# Editing a minibinder against COG4639 Predicted kinase

Target, COG4639 Predicted kinase: MNKLYVLVGIPGSGKSTWVANQRWDWSKTAVVSTDGLVEDYAKSVGKTYSEVFDEYMPTAVKLMAEQVQEARDAGKDIVWDQTSTTVASRAKKFKMLPDYQAIAVVFKTPDDEELRRRLRSRPGKVIPQRVIYQMKEHWQTPTLEEGFAEIWNT

Starting minibinder: MTLLEKIEKLLDKVLDALDTIIEVIQRDLKKKDGKSLERFAKKLKKEVKDLVKEVKKNGASEEGQNKFNDLVTSYQILMSELYQAIADAEQ

The predicted pose of the binder on its target:
Amino acid sequence: MNKLYVLVGIPGSGKSTWVANQRWDWSKTAVVSTDGLVEDYAKSVGKTYSEVFDEYMPTAVKLMAEQVQEARDAGKDIVWDQTSTTVASRAKKFKMLPDYQAIAVVFKTPDDEELRRRLRSRPGKVIPQRVIYQMKEHWQTPTLEEGFAEIWNT
Amino acid sequence: MTLLEKIEKLLDKVLDALDTIIEVIQRDLKKKDGKSLERFAKKLKKEVKDLVKEVKKNGASEEGQNKFNDLVTSYQILMSELYQAIADAEQ
């Protein structure tokens, strides 16, 4: 049975770094990410992520859904690199991939001290306080009752 | 573009996002999710309006530029959530 890794975490919580540090068999694994698609498009037209965001993000969401279907048709494991912080958003992924064994990979929101530490190490990358509050308000911790076979806390 | 012009353009984008959020709510999306997005967008709108006032009063500054960059990040997070909600509603 193919595996679906549903990443669960706010932007900046370490999802992409975690994905990069795993020993994936890339011939049998697909990573899907709207941010990755927007970054690739920006590079192809010689612009920054921010410059193309508005024109391309709607397309990127649709392309990511197509990439998921292509990976399923090819019998690949899927790493779903989005925030996926609500039960509803995760349920839609199960509906698209009903033949997959789902694993939640949970990335905790840094506390205020850890966030301040990360800001000092990466000047110009600030997660505004209101974004943290919004994500905490929406946050629904994954449960096995949703349909996950496993929950990994990173 | 000047910093003020960039901030005013961001305000227009946030206003457009609010209109789109209202449309998504009308598609019988879970009202809790739609109201949460609307609250986020309204808070972002207020902060962008406040920055317009600050820059009009005191001119462009490094602090103003940094605040603008933070608000662009917030806008992009809002829009990523909104586009995902639209895609979810269409399934």

All structures, and all verdicts on whether an edit helps binding, come from computation rather than measurement.

## Step 1

Problem: What do Y75F and Y83F do together in binder helix 3?

Solution: Computed binding goes down sharply. Tyr75 hydrogen-bonds to target Asp54, and Tyr83 rests against target Met57 and Pro58. With both hydroxyls removed, no reliable pose emerges, and neither edit can be singled out.

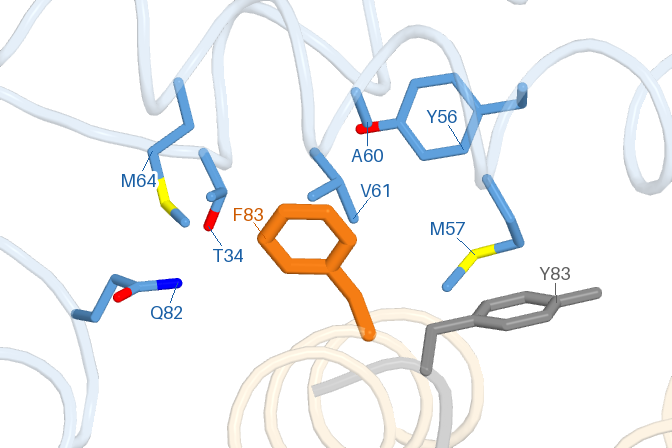
Y83F near target Met57 and Val61, with the old side chain gray, the new one orange and target residues blue. Here and below, any dashes link polar atoms that lie close in one sampled model; the discussion ignores those that don't recur across predictions.

## Step 2

Problem: How does Q26K, in binder helix 1, fare?

Solution: It is strongly favored by the calculation and enters the parent sequence. Neither glutamine nor lysine touches the target consistently here, so contacts do not explain the gain.

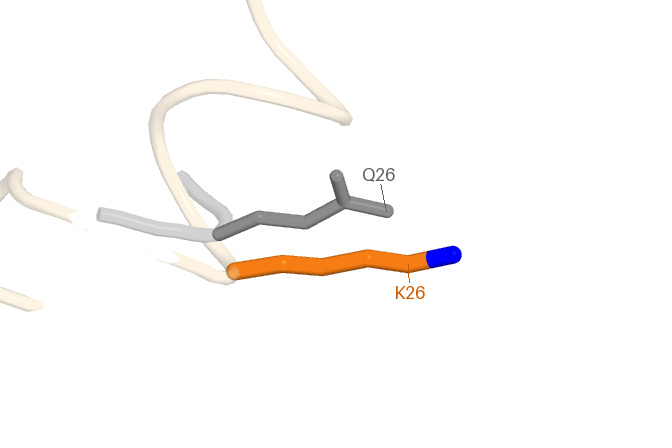
Q26K, with no target residue close enough to draw.

## Step 3

Problem: What follows from pairing E47S in helix 2 with Y75W?

Solution: The variant is a much poorer predicted binder, with no dependable pose. Serine gives up Glu47's salt bridge to target Arg130, and tryptophan removes the hydroxyl that Tyr75 offers target Asp54. Either loss could matter.

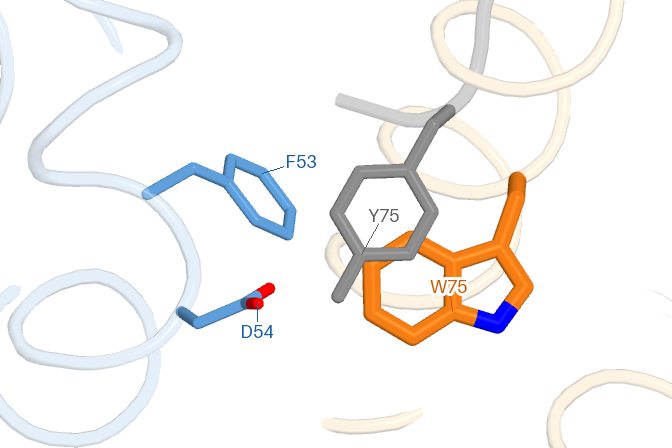
Y75W beside target Phe53 and Asp54.

## Step 4

Problem: Does V72I, in helix 3, change anything?

Solution: The modelled interaction gets far weaker. Val72 has no lasting target contact, yet one added carbon leaves the binder's placement uncertain. The contacts offer no reason.

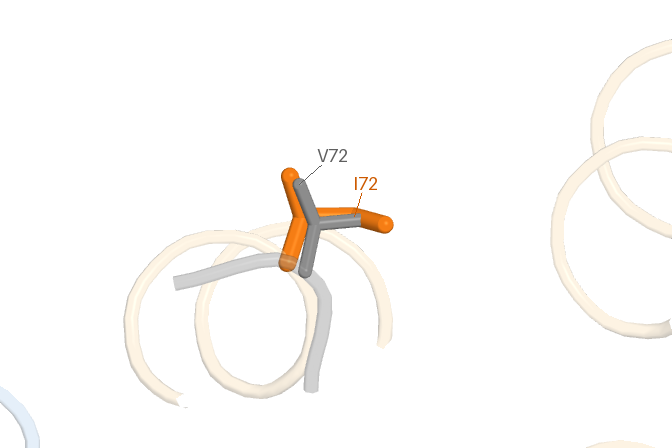
V72I, with no target residue near enough to show.

## Step 5

Problem: What does Y75F do alone?

Solution: It is expected to reduce affinity greatly. Tyr75 hydrogen-bonds to target Asp54, whereas Phe75 keeps no stable contact. Since the ring remains, the hydroxyl appears to be what anchors this position.

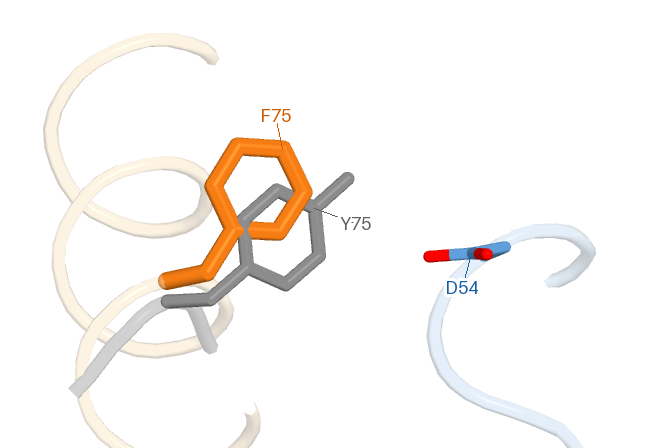
Y75F next to target Asp54.

## Step 6

Problem: What is the effect of T73V in helix 3?

Solution: Computed binding holds about level, and the parent sequence stays. Thr73 lies against Pro128 in a target loop, and the similarly shaped valine touches Ile127 too. The threonine hydroxyl seems dispensable.

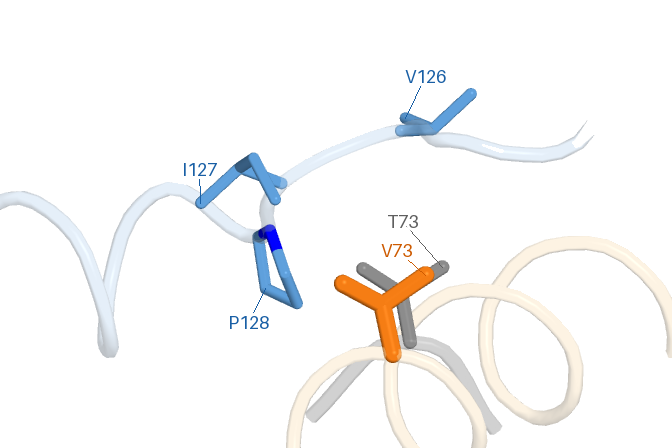
T73V by target Val126, Ile127 and Pro128.

## Step 7

Problem: How does Q76E, also in helix 3, compare with the parent sequence?

Solution: It makes a better predicted binder and is carried forward. Gln76 hydrogen-bonds to target Ser50 and touches Phe53. Glutamate keeps these contacts and also nestles against Tyr49 and Ser50, perhaps because a carboxylate accepts the serine's hydrogen bond more strongly. Binder Tyr75 settles against target Phe53 and Asp54, although binder Asp88 loses its salt bridge to target Lys92.

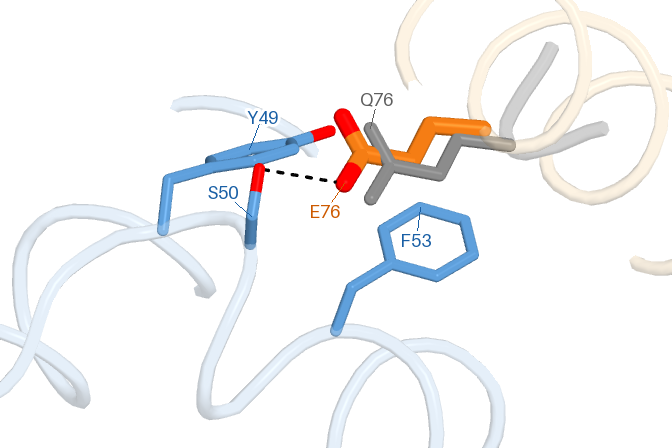
Q76E among target Tyr49, Ser50 and Phe53.

## Step 8

Problem: With Glu76 in place, what does V72I do?

Solution: The calculation strongly disfavors it. Val72 now grazes target Ser50, and isoleucine leaves no trustworthy pose. Crowding is conceivable, but so faint a contact explains little.

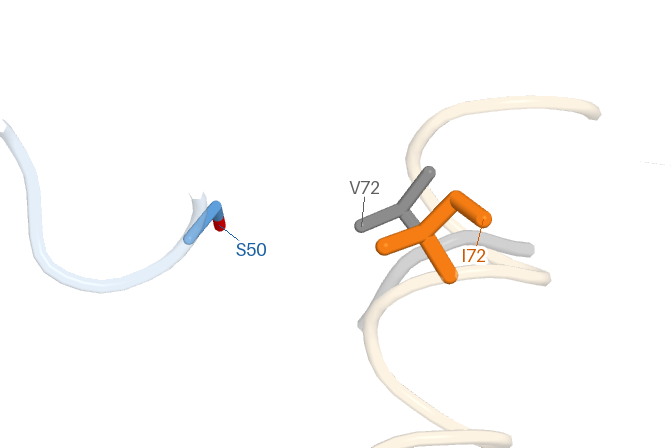
V72I near target Ser50, with the variant laid onto the earlier design's pose.

## Step 9

Problem: What comes of I22L in helix 1?

Solution: Predicted affinity is essentially unchanged, and Ile22 stays. Neither of these hydrophobic isomers makes regular contact with the target, which fits the neutral result.

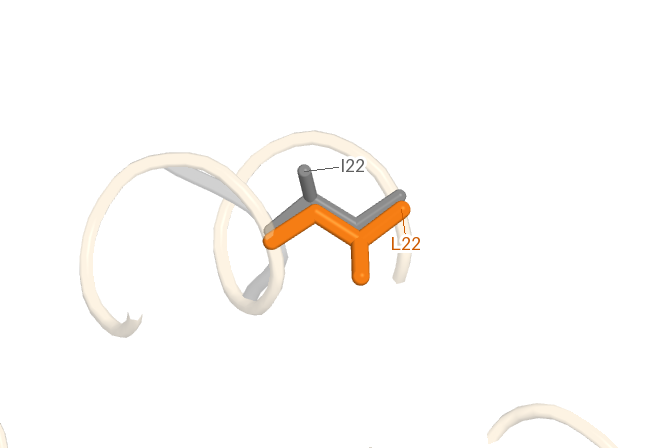
I22L, with no target residue within drawing range.

## Step 10

Problem: What happens with E47W?

Solution: Computed binding drops steeply. Tryptophan lies against target Arg130 as Glu47 does, but cannot form its salt bridge, suggesting that the charge matters. Binder Lys13 also loses its salt bridge to target Asp54, and binder Arg39 its hydrogen bond to target His138.

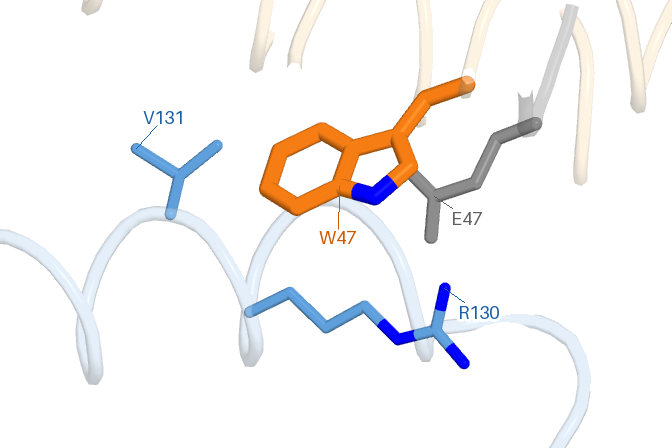
E47W beside target Arg130 and Val131.

## Step 11

Problem: How does L15Y, in helix 1, fare alongside V72I?

Solution: The modelled interaction gets much stronger, and both edits join the parent sequence. Leu15 has no persistent target contact, but in a shifted pose Tyr15 lies across target Pro128, Arg130 and Val131, with a hydrogen bond involving backbone to Gln134. Binder Leu18 reaches target Val131, and binder Asp19 bonds to target His138. Binder Lys13 and Ser36 lose their polar links.

Position 72 still only brushes target Ser50. Because V72I alone is strongly disfavored on the same parent sequence, the gain probably comes from the broad tyrosine ring drawing helix 1 onto the target.

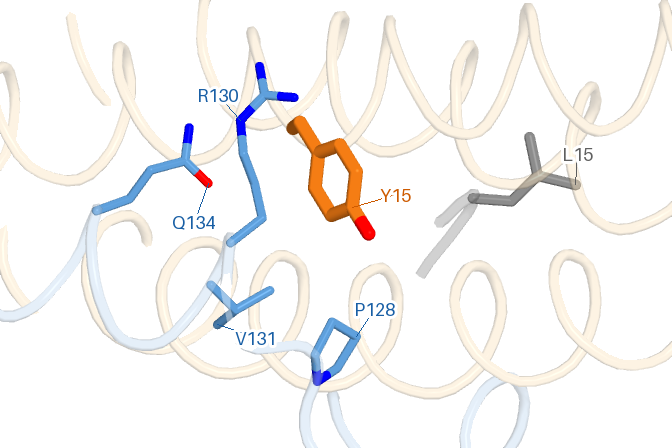
L15Y with target Pro128, Arg130, Val131 and Gln134, the old binder laid onto the new pose.

## Step 12

Problem: What results from combining K26G with Y83F?

Solution: The pair is heavily disfavored by the calculation, and no reliable pose remains. Lys26 now rests on target Thr86, His138 and Gln140, while Tyr83 covers target Met57 and Pro58. Glycine removes a side chain and tends to destabilize helices, but the lost tyrosine hydroxyl could also contribute.

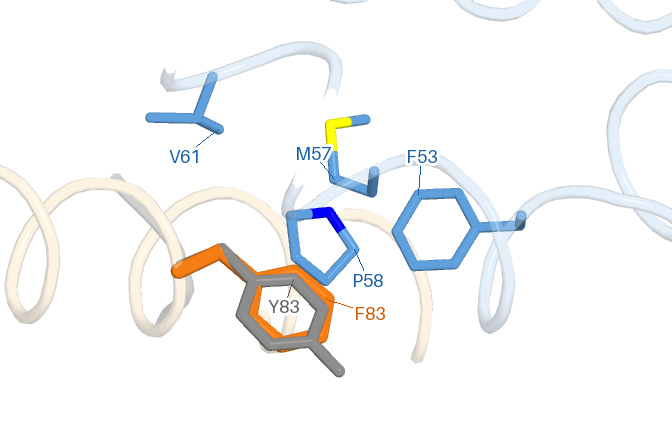
Y83F near target Phe53, Met57, Pro58 and Val61.

## Step 13

Problem: What do E76W and E81Y do in helix 3?

Solution: Together they are expected to reduce affinity. Trp76 spreads over a wider target patch, including Pro11, Leu115 and Leu119, and hydrogen-bonds to Tyr49. However, it forfeits Glu76's hydrogen bond to target Ser50 and salt bridge to Lys125. Tyr81 trades Glu81's hydrogen bond to target Thr83 for contact with Pro11 and Met135. The added bulk apparently cannot repay the lost polar pairings, though the edits' shares are unknown.

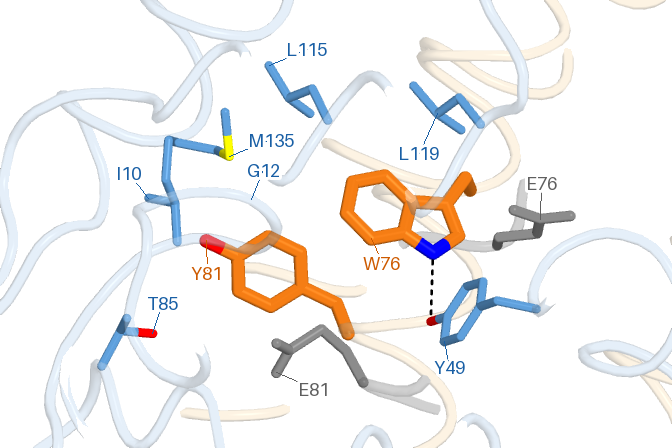
E76W and E81Y among target Gly12, Tyr49, Leu115, Leu119 and Met135.

## Step 14

Problem: How does I77V, in helix 3, affect the design?

Solution: The result is a far poorer predicted binder. Ile77 fits against target Pro11, Ile127 and Val131, while the shorter valine reaches only Val131. The pose shifts, restoring some earlier contacts but pulling binder Tyr15 off target Arg130, Val131 and Gln134. Filling this hydrophobic patch seems to hold the arrangement together.

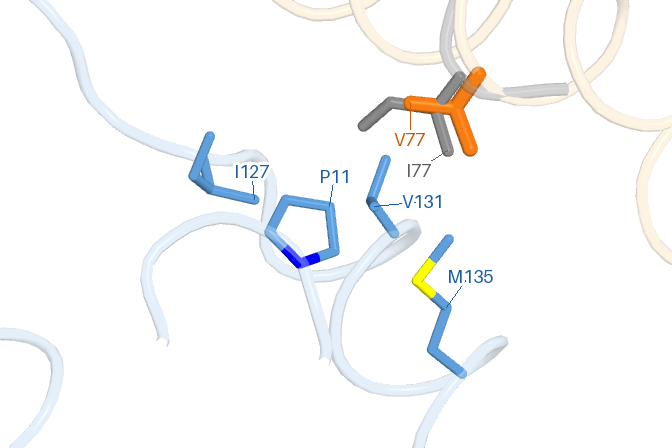
I77V facing target Pro11, Ile127, Val131 and Met135.

## Step 15

Problem: What is the outcome of D19E with T73E?

Solution: The modelled interaction stays about as strong, and neither edit is kept. Glu19 retains the hydrogen bond to target His138 and adds one to Gln134, but like Asp19 it sits near the negative target Glu137. Position 73 stays on target Ile127 and Pro128, exchanging Lys125 for Val126.

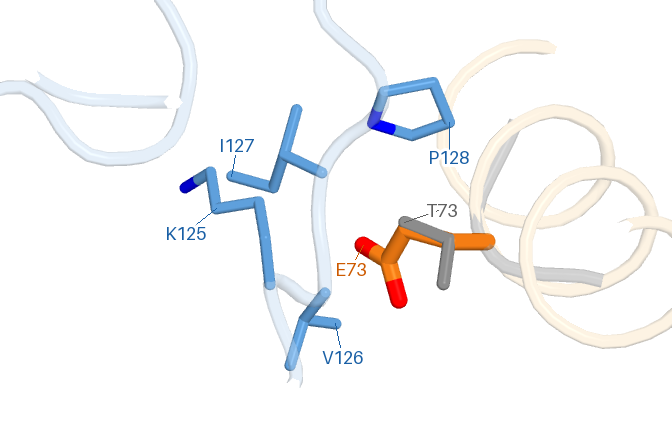
T73E along target Lys125, Val126, Ile127 and Pro128.

## Step 16

Problem: What does Q91N do at the binder's C-terminus?

Solution: Computed binding scarcely moves, so Gln91 remains. Its contact with target Lys92 and Met96 gives way to a hydrogen bond with Lys95 that involves backbone, apparently an even trade.

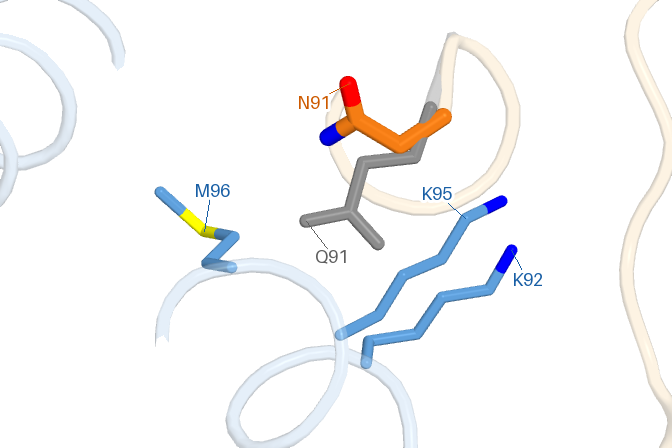
Q91N near target Lys92, Lys95 and Met96.

## What the target wants

The best design carries L15Y, Q26K, V72I and Q76E, and is a far better predicted binder than the starting one.

Final sequence: MTLLEKIEKLLDKVYDALDTIIEVIKRDLKKKDGKSLERFAKKLKKEVKDLVKEVKKNGASEEGQNKFNDLITSYEILMSELYQAIADAEQ

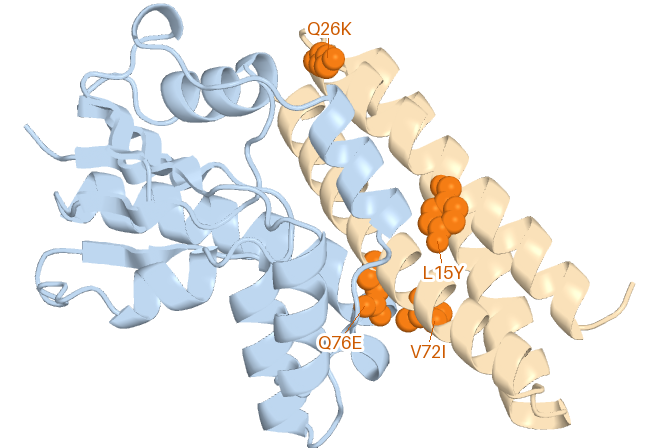
The final complex, with the target pale blue, the binder pale orange and side chains that differ from the start as orange spheres.

On binder helix 3, the predictions favor a hydroxyl-bearing ring at 75 for target Asp54, a carboxylate at 76 for target Ser50 and Lys125, and isoleucine at 77 to span target Pro11, Ile127 and Val131. On helix 1, they favor tyrosine at 15 against target Pro128, Arg130 and Val131, and lysine at 26, which ends up beside target Thr86, His138 and Gln140. Tyr83 covers target Met57 and Pro58, though it is never edited alone. Binder positions 19, 22, 73 and 91 appear to tolerate the substitutions tried.

The predictions argue against removing the Tyr75 hydroxyl, shortening Ile77, replacing Glu76 and Glu81 together with aromatics, or introducing Ile72 without Tyr15. They also favor keeping Glu47, although its salt bridge to target Arg130 belongs to the earlier pose.